# Design review: an antibody Fv against a Gracilibacillus integral membrane protein

Target sequence: MQINQFIKQNREDWERLETLITQLQKKKSYAVIEEFQHTYQKVARQLSYSQTYFPNDNVTNYLNEIVAKAHNVLYQSQQSSWKQAYHSFQLNL

Starting Fv (chains numbered sequentially, with H: for heavy, L: for light and no prefix for target residues): VH: EVQLVESGGGLVQPGGSLRLSCAASGFTLSKYEMHWVRQAPGKGLEWVAYIFTSYDLTDYADSVKGRFTISADTSKNTAYLQMNSLRAEDTAVYYCARLITRYPFLDSDLKEYWGQGTLVTVSS VL: DIQMTQSPSSLSASVGDRVTITCRASQDIRLKLAWYQQKPGKAPKLLIYSAKNLFSGVPSRFSGSGSGTDFTLTISSLQPEDFATYYCQQDGSETVTFGQGTKVEIK

Modelled complex:
């Protein structure tokens, strides 16, 4: 796949992931968490593709950075109170 | 100093052709998305097309797809809009613009520039 | 192309009034919404980008809100220089779309 097609097909997912990272820093809901996990997995696969076919492009550098940022948010959620709040919300409603 | 200067507008018959130019100075045109936006007399803004030369990206509004072609000459730092099969409804002021960057993998300087516009009149 | 519907098409207001203009997208555009001001014979001027970020040099009486499909531009206290036509613009897809415009006139 040519790089322009790759950008056109996937750019909305990258923007979605950036938005979800910001949303999780302000307000935690399990609908947002579910969409975040789904979008993160899509973008992680796109990074793998980009590393293979466009290893030296700014797109690949960007995807590395945003996937790492998303991973840190996910990692913090496993160790932080927002994961506990998510479980508490499900149990106490 | 950043400037965008449109040229090539004028009077043309229906079915005719025109080529608009957008000469850019103060920045490297190929590093940014360049847009054409038009406004018919007394009407609202209508986006027409964009080009991002560095990534060979283009797209068009449905109303002009197949009739208009956007291109750029990086050696002249100039974008072009080739307009074919012109119709009366293509009559408008055509603006060239560098809009705020919408690509997250690029650094944004958070700046936006518009030309003064060039008038295209399609009339018998 | 994504359809952008502004409301109202026009309004009359007095200096000092709070003015709100709404914009609805035909599909989810996340935060990819800008607001423009245009005066007769001039190119449009950017006011708000990414739904709620104030563009450099724009007075703080302008604010934007919303996400997804529903967006609002607010002018907290209308000034004489604010009588103009306002457009929303989406760039959440490969193509760009403007709303039809809202003319703000002096009462």
């Amino acid at each position: 796949m040519q790089i322009n097609q790759f950008i056109k097909q996937n750019r909305e997912d990258w923007e979605r992931l950036e938005t979800l990272i910001t949303q999780l820093q302000k307000k935690k809901s399990y609908a947002v968490i579910e969409e975040f996990q789904h979008t993160y997995q899509k973008v992680a696969r796109q990074l793998s593709y980009s590393q293979t076919y466009f290893p030296n492009d700014n797109v690949t550098n960007y995807l590395n950075e945003i996937v790492a940022k998303a991973h840190n948010v996910l990692y913090q959620s496993q160790q932080s109170s927002w994961k506990q709040a998510y479980h508490s919300f499900q149990l106490n409603l | 100093e950043v400037q965008l200067v449109e040229s090539g507008g004028g009077l043309v018959q229906p079915g005719g052709s025109l080529r608009l130019s957008c000469a850019a100075s103060g920045f490297t045109l190929s590093k940014y998305e360049m847009h054409w936006v038009r406004q018919a007399p007394g009407k609202g803004l209508e986006w027409v097309a964009y080009i991002f030369t560095s990534y060979d990206l283009t797209d068009y509004a449905d109303s002009v797809k197949g009739r208009f072609t956007i291109s750029a000459d990086t050696s002249k730092n100039t974008a072009y809009l080739q307009m074919n099969s012109l119709r009366a409804e293509d009559t408008a002021v055509y603006y060239c613009a560098r809009l705020i960057t919408r690509y997250p993998f690029l650094d944004s300087d958070l700046k936006e520039y518009w030309g003064q516009g060039t008038l295209v009149t399609v009339s018998s | 192309d994504i359809q952008m519907t502004q409301s109202p098409s026009s309004l009359s207001a007095s200096v000092g009034d709070r003015v709100t203009i709404t914009c609805r997208a035909s599909q989810d555009i996340r935060l990819k919404l800008a607001w423009y001001q245009q005066k007769p014979g001039k190119a449009p001027k950017l006011l708000i980008y990414s739904a709620k970020n104030l563009f450099s040099g724009v007075p703080s009486r302008f604010s934007g809100s919303g996400s997804g499909t529903d967006f609002t531009l607010t002018i907290s206290s209308l000034q004489p220089e604010d009588f103009a036509t306002y457009y929303c613009q989406q760039d959440g897809s490969e193509t760009v779309t403007f709303g039809q415009g809202t003319k703000v006139e002096i009462k």

The structures are computed rather than measured, so every effect on binding is a prediction.

## 1. H:Pro104 and L:Glu94

With isoleucine in place of H:Pro104 in CDR-H3 and aspartate in place of L:Glu94 in CDR-L3, the Fv is predicted to bind far more weakly. In the starting design, the proline rests against target Tyr62, while the glutamate lies along Lys8 and forms a salt bridge with Arg11. The variant cannot be placed reliably on the target. A looser loop or the shorter acid could be responsible. The starting design remains the reference, the best so far, on which mutations are made and judged.

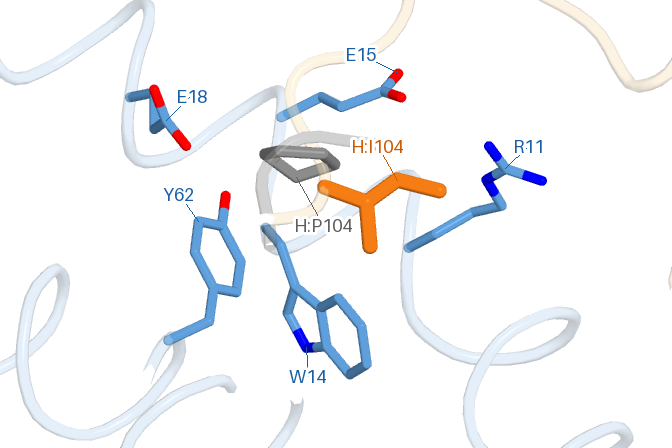
Isoleucine (orange) in place of H:Pro104 (gray), with target Arg11, Trp14, Glu15, Glu18 and Tyr62 (blue). These views use one predicted model apiece and draw its polar contacts as dashes; the text follows the consensus of the predictions, so the two can differ.

## 2. H:Tyr103

Arginine in place of H:Tyr103 in CDR-H3 is expected to reduce affinity. The ring's contacts with Ile7 and Arg11 give way to a salt bridge with Glu18, and the Fv shifts. H:Glu33 and H:Tyr50 gain polar contacts with Arg11, but H:Asp56 loses Asn4, H:Pro104 loses Tyr62 and L:Asp28 loses Arg16. The new bonds apparently do not repay those losses.

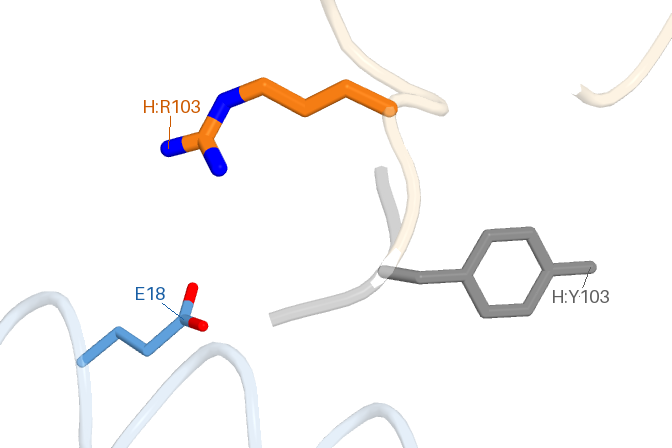
Arginine in place of H:Tyr103, with Glu18 and the reference overlaid on the new pose.

## 3. H:Tyr103 and L:Leu31

Aspartate in place of H:Tyr103, with phenylalanine in place of L:Leu31 in CDR-L1, gives a much poorer predicted binder. No dependable binding mode emerges. Since the leucine has no consistent target contact, the likelier cause is replacing the ring beside Ile7 and Arg11 with a small, charged group.

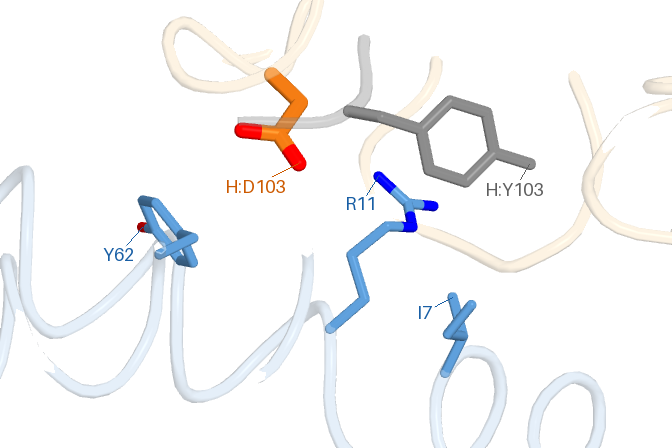
Aspartate in place of H:Tyr103, overlaid on the reference pose with Ile7, Arg11 and Tyr62.

## 4. L:Arg30 and L:Lys32

A CDR-L1 variant with methionine in place of L:Arg30 and arginine in place of L:Lys32 is predicted to bind more tightly. L:Arg30 pairs with Glu15 but also sits against the positive Arg16. Methionine gives up that salt bridge and touches both residues, plausibly relieving repulsion, while L:Arg32 preserves the lysine's contact and salt bridge with Glu15. Neither mutation is tested alone, and both enter the reference.

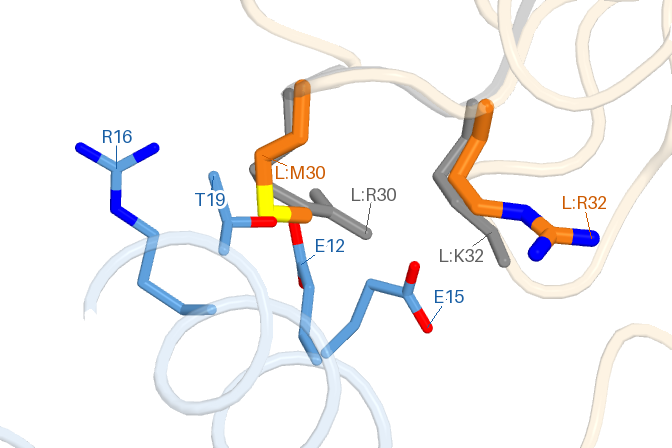
Methionine in place of L:Arg30 and arginine in place of L:Lys32, with Glu12, Glu15, Arg16 and Thr19.

## 5. H:Pro104 and L:Gly92

Isoleucine in place of H:Pro104, now with proline in place of L:Gly92 in CDR-L3, is expected to reduce affinity sharply. In the reference, H:Pro104 meets Tyr62 and the glycine grazes Glu12; the variant's placement is uncertain. Removing one proline and adding another may distort either loop.

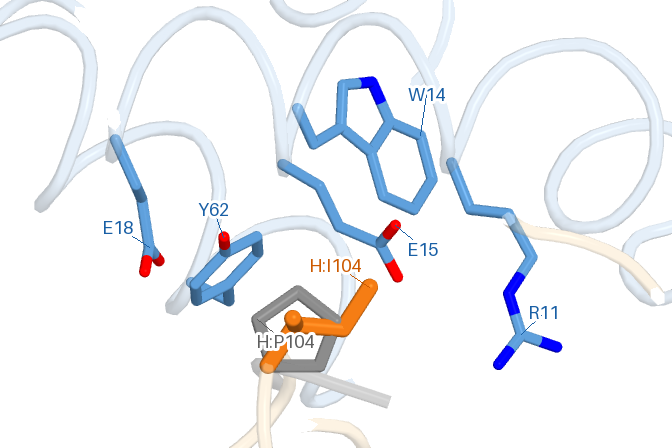
Isoleucine in place of H:Pro104, with Arg11, Trp14, Glu15, Glu18 and Tyr62.

## 6. H:Tyr55

With aspartate in place of H:Tyr55 in CDR-H2, the Fv is predicted to bind much worse. The tyrosine covers Ile3, Ile7, Asp57 and Val59 and hydrogen-bonds to Asp57. Without it, no convincing complex forms in the model. Aspartate probably leaves the hydrophobic patch uncovered and repels Asp57.

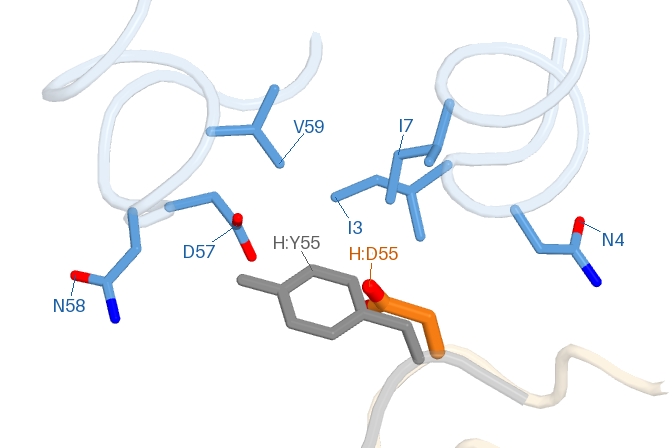
Aspartate in place of H:Tyr55, overlaid on the reference pose with Ile3, Ile7, Asp57 and Val59.

## 7. H:Tyr55 and H:Leu57

The variant with isoleucine in place of H:Tyr55 and phenylalanine in place of H:Leu57 is expected to be a far weaker binder. Its contacts cannot be assigned with confidence. Isoleucine is hydrophobic but lacks the tyrosine's reach and hydroxyl, while phenylalanine may crowd the leucine's site against Asn4, Ile7 and Lys8.

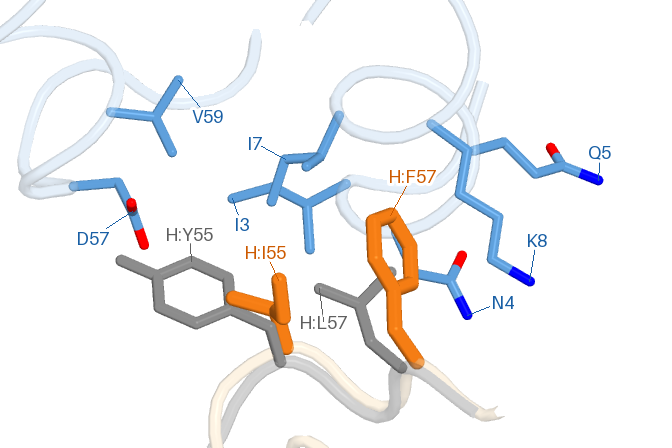
Isoleucine in place of H:Tyr55 and phenylalanine in place of H:Leu57, overlaid on the reference pose with Ile3, Asn4, Ile7, Lys8 and Asp57.

## 8. H:Phe105

Valine in place of H:Phe105 in CDR-H3 makes a much poorer predicted binder. The phenylalanine sits among Ile7, Trp14, Val59 and Tyr62, and the variant finds no reliable fit. Valine is presumably too short to fill this hydrophobic site between helices.

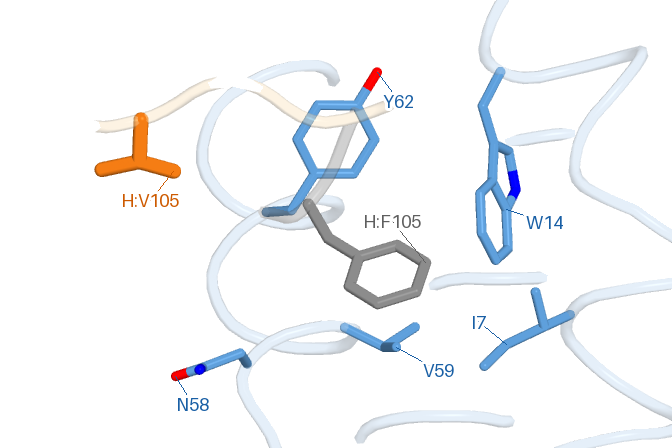
Valine in place of H:Phe105, overlaid on the reference pose with Ile7, Trp14, Val59 and Tyr62.

## 9. H:Tyr50 and H:Tyr103

With phenylalanine in place of both H:Tyr50 in CDR-H2 and H:Tyr103, the Fv is predicted to bind far more weakly. H:Phe103 still meets Ile7 and Arg11, but H:Phe50 lacks the tyrosine's marginal contact with Lys8, and L:Glu94 loses both Lys8 and its salt bridge to Arg11. One or both hydroxyls may help organize this polar region.

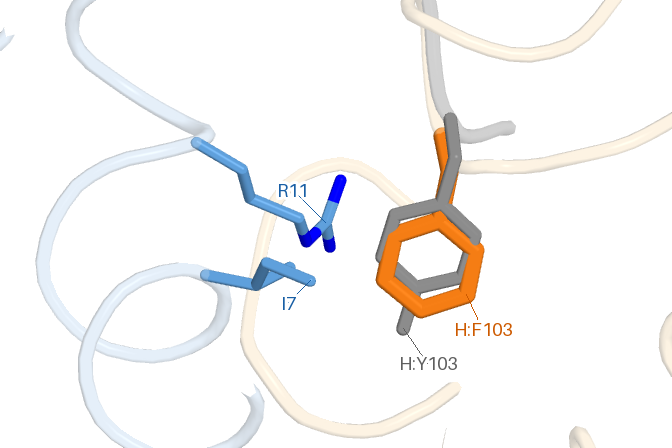
Phenylalanine in place of H:Tyr103, with Ile7 and Arg11.

## 10. H:Thr58 and L:Gly92

Isoleucine in place of H:Thr58 in CDR-H2, together with phenylalanine in place of L:Gly92, is expected to enhance affinity. H:Ile58 keeps the threonine's backbone hydrogen bond to Lys8. Where glycine only brushes Glu12, L:Phe92 lies against Glu12 and Glu15 and adds a backbone hydrogen bond to Arg11. That added contact is a plausible explanation, though the isoleucine may also contribute. This variant becomes the reference.

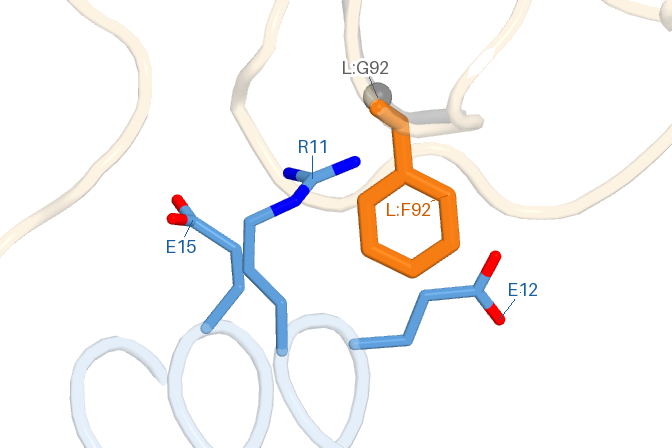
Phenylalanine in place of L:Gly92, with Arg11, Glu12 and Glu15.

## 11. H:Tyr55 and H:Asp56

Valine in place of H:Tyr55 and glutamate in place of H:Asp56 yield a far poorer predicted binder, with no well-defined docking position. The aspartate bonds to Asn4 through its backbone, which glutamate could in principle also do. Suspicion therefore falls on losing the ring over Ile3, Ile7 and Val59.

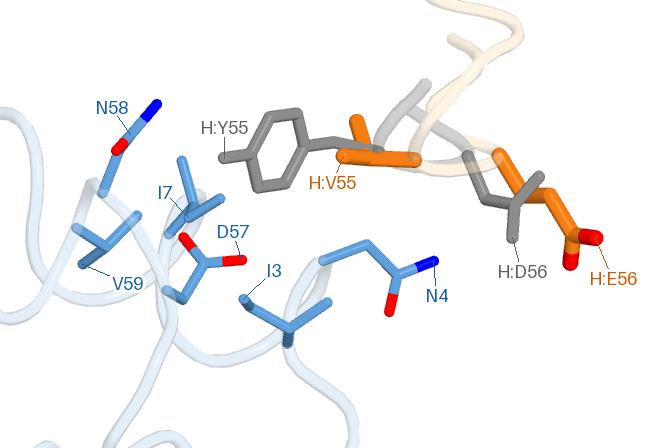
Valine in place of H:Tyr55 and glutamate in place of H:Asp56, overlaid on the reference pose with Ile3, Asn4, Ile7, Asp57 and Val59.

## 12. H:Ile58 and L:Arg32

With threonine back in place of H:Ile58 and tryptophan in place of L:Arg32, the Fv is predicted to bind much worse. The modeled complex is unreliable. Threonine makes the same backbone bond to Lys8 in earlier designs, so tryptophan is the likelier problem. The reference arginine touches Glu15, though now without a salt bridge, and a bulky neutral ring may suit that acidic spot poorly.

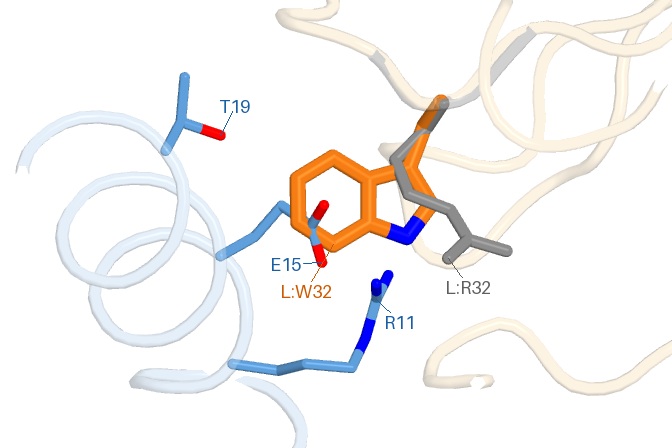
Tryptophan in place of L:Arg32, overlaid on the reference pose with Arg11, Glu15 and Thr19.

## 13. H:Tyr50 and L:Glu94

Tryptophan in place of both H:Tyr50 and L:Glu94 is expected to reduce affinity greatly. L:Trp94 contacts Ile7 and Lys8 and bonds to the Lys8 backbone, but forfeits the Arg11 salt bridge, while H:Trp50 makes no lasting contact. H:Leu57 also loses Ile7, H:Ile58 its bond to Lys8, and L:Phe92 its contact with Glu15, suggesting that the larger rings displace their neighbors.

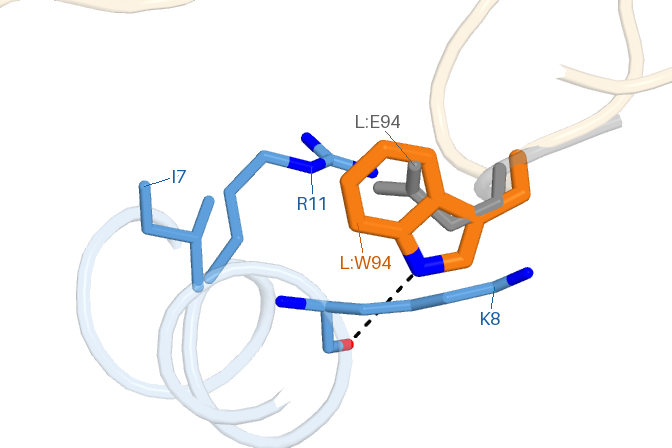
Tryptophan in place of L:Glu94, with Ile7, Lys8 and Arg11.

## 14. H:Leu106

Valine in place of H:Leu106 in CDR-H3 gives a better predicted binder. Neither residue consistently touches the target, so the contacts do not explain the gain. An effect on the loop carrying H:Phe105 is possible. The valine joins the reference.

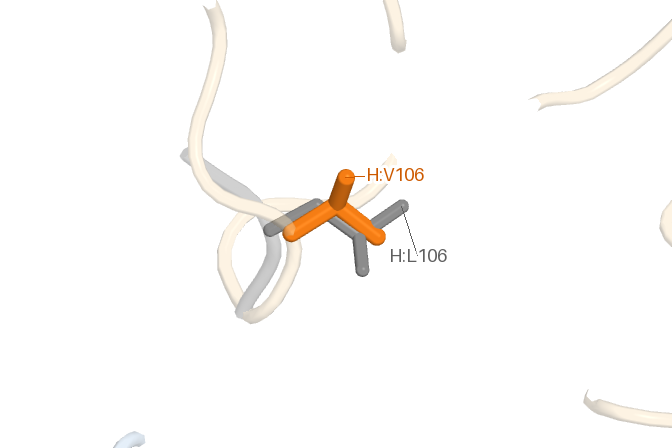
Valine in place of H:Leu106, with no target residue near enough to show.

## 15. H:Tyr103 and H:Phe105

Carrying methionine in place of H:Tyr103 and serine in place of H:Phe105, this variant is expected to be a much weaker binder. It has no trustworthy placement. Both rings normally meet Ile7, and a small, polar serine seems especially ill suited to the site lined by Trp14, Val59 and Tyr62.

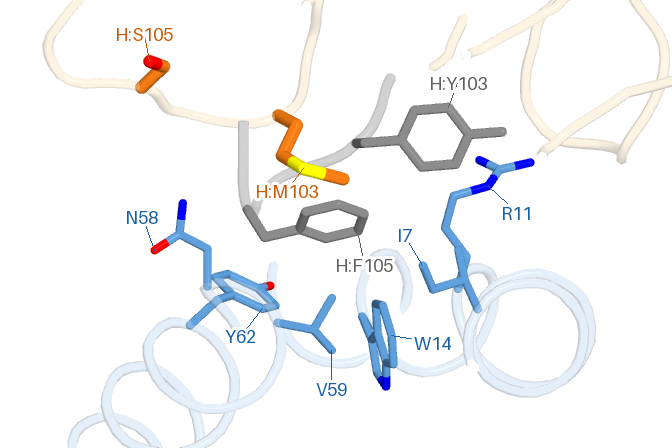
Methionine in place of H:Tyr103 and serine in place of H:Phe105, overlaid on the reference pose with Ile7, Arg11, Trp14, Val59 and Tyr62.

## 16. H:Arg102 and L:Glu94

With tryptophan in place of H:Arg102 in CDR-H3 and tyrosine in place of L:Glu94, the Fv is predicted to bind far worse. Tryptophan removes a like charge beside Arg11, but also the contact with it. L:Tyr94 keeps Lys8 but loses the Arg11 salt bridge. Although H:Tyr103 gains a hydrogen bond to Arg11, L:Phe92 loses its own, along with its Glu15 contact. These losses probably outweigh any relief of repulsion.

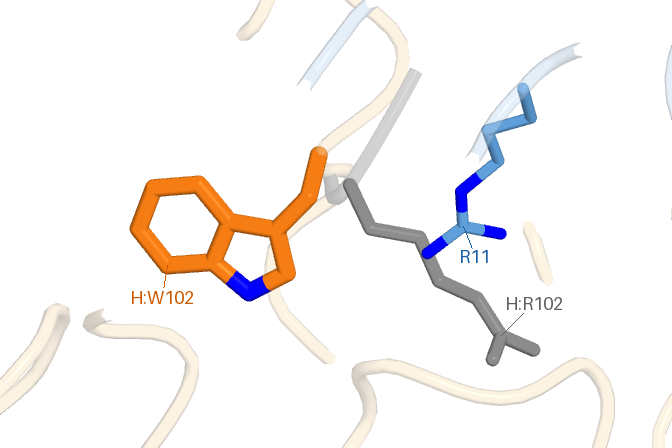
Tryptophan in place of H:Arg102, with Arg11.

## The final design

Variant 14 is the best overall and is predicted to bind far more tightly than the start. It carries the mutations to H:Ile58, H:Val106, L:Met30, L:Arg32 and L:Phe92, and its interface is modeled with confidence.

Final sequence: VH: EVQLVESGGGLVQPGGSLRLSCAASGFTLSKYEMHWVRQAPGKGLEWVAYIFTSYDLIDYADSVKGRFTISADTSKNTAYLQMNSLRAEDTAVYYCARLITRYPFVDSDLKEYWGQGTLVTVSS VL: DIQMTQSPSSLSASVGDRVTITCRASQDIMLRLAWYQQKPGKAPKLLIYSAKNLFSGVPSRFSGSGSGTDFTLTISSLQPEDFATYYCQQDFSETVTFGQGTKVEIK

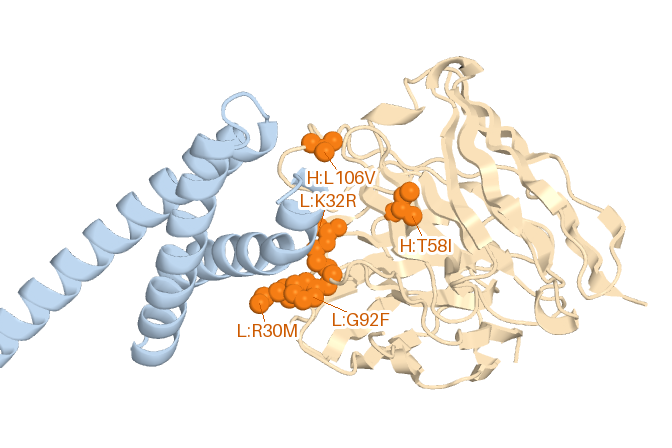
The final complex, with the target pale blue, the binder pale orange and side chains that differ from the start as orange spheres.

## What this target wants

The predictions favor aromatic side chains around Ile7: H:Tyr55 toward Ile3, Asp57 and Val59, H:Phe105 toward Trp14 and Tyr62, and H:Tyr103 beside Arg11. They also favor keeping H:Leu57, H:Pro104 and the L:Glu94 salt bridge to Arg11, although these positions are changed only alongside others. Backbone bonds from H:Asp56, H:Ile58 and L:Ser93 and the H:Asp59 salt bridge to Lys8 persist in the final model.

Around Glu12, Glu15 and Arg16, the favored combination is a neutral L:Met30, a positive L:Arg32 and an aromatic L:Phe92. The predictions argue against shrinking or charging the central aromatics, removing the H:Tyr50 and H:Tyr103 hydroxyls together, and combinations that put bulky rings in place of L:Arg32 or L:Glu94.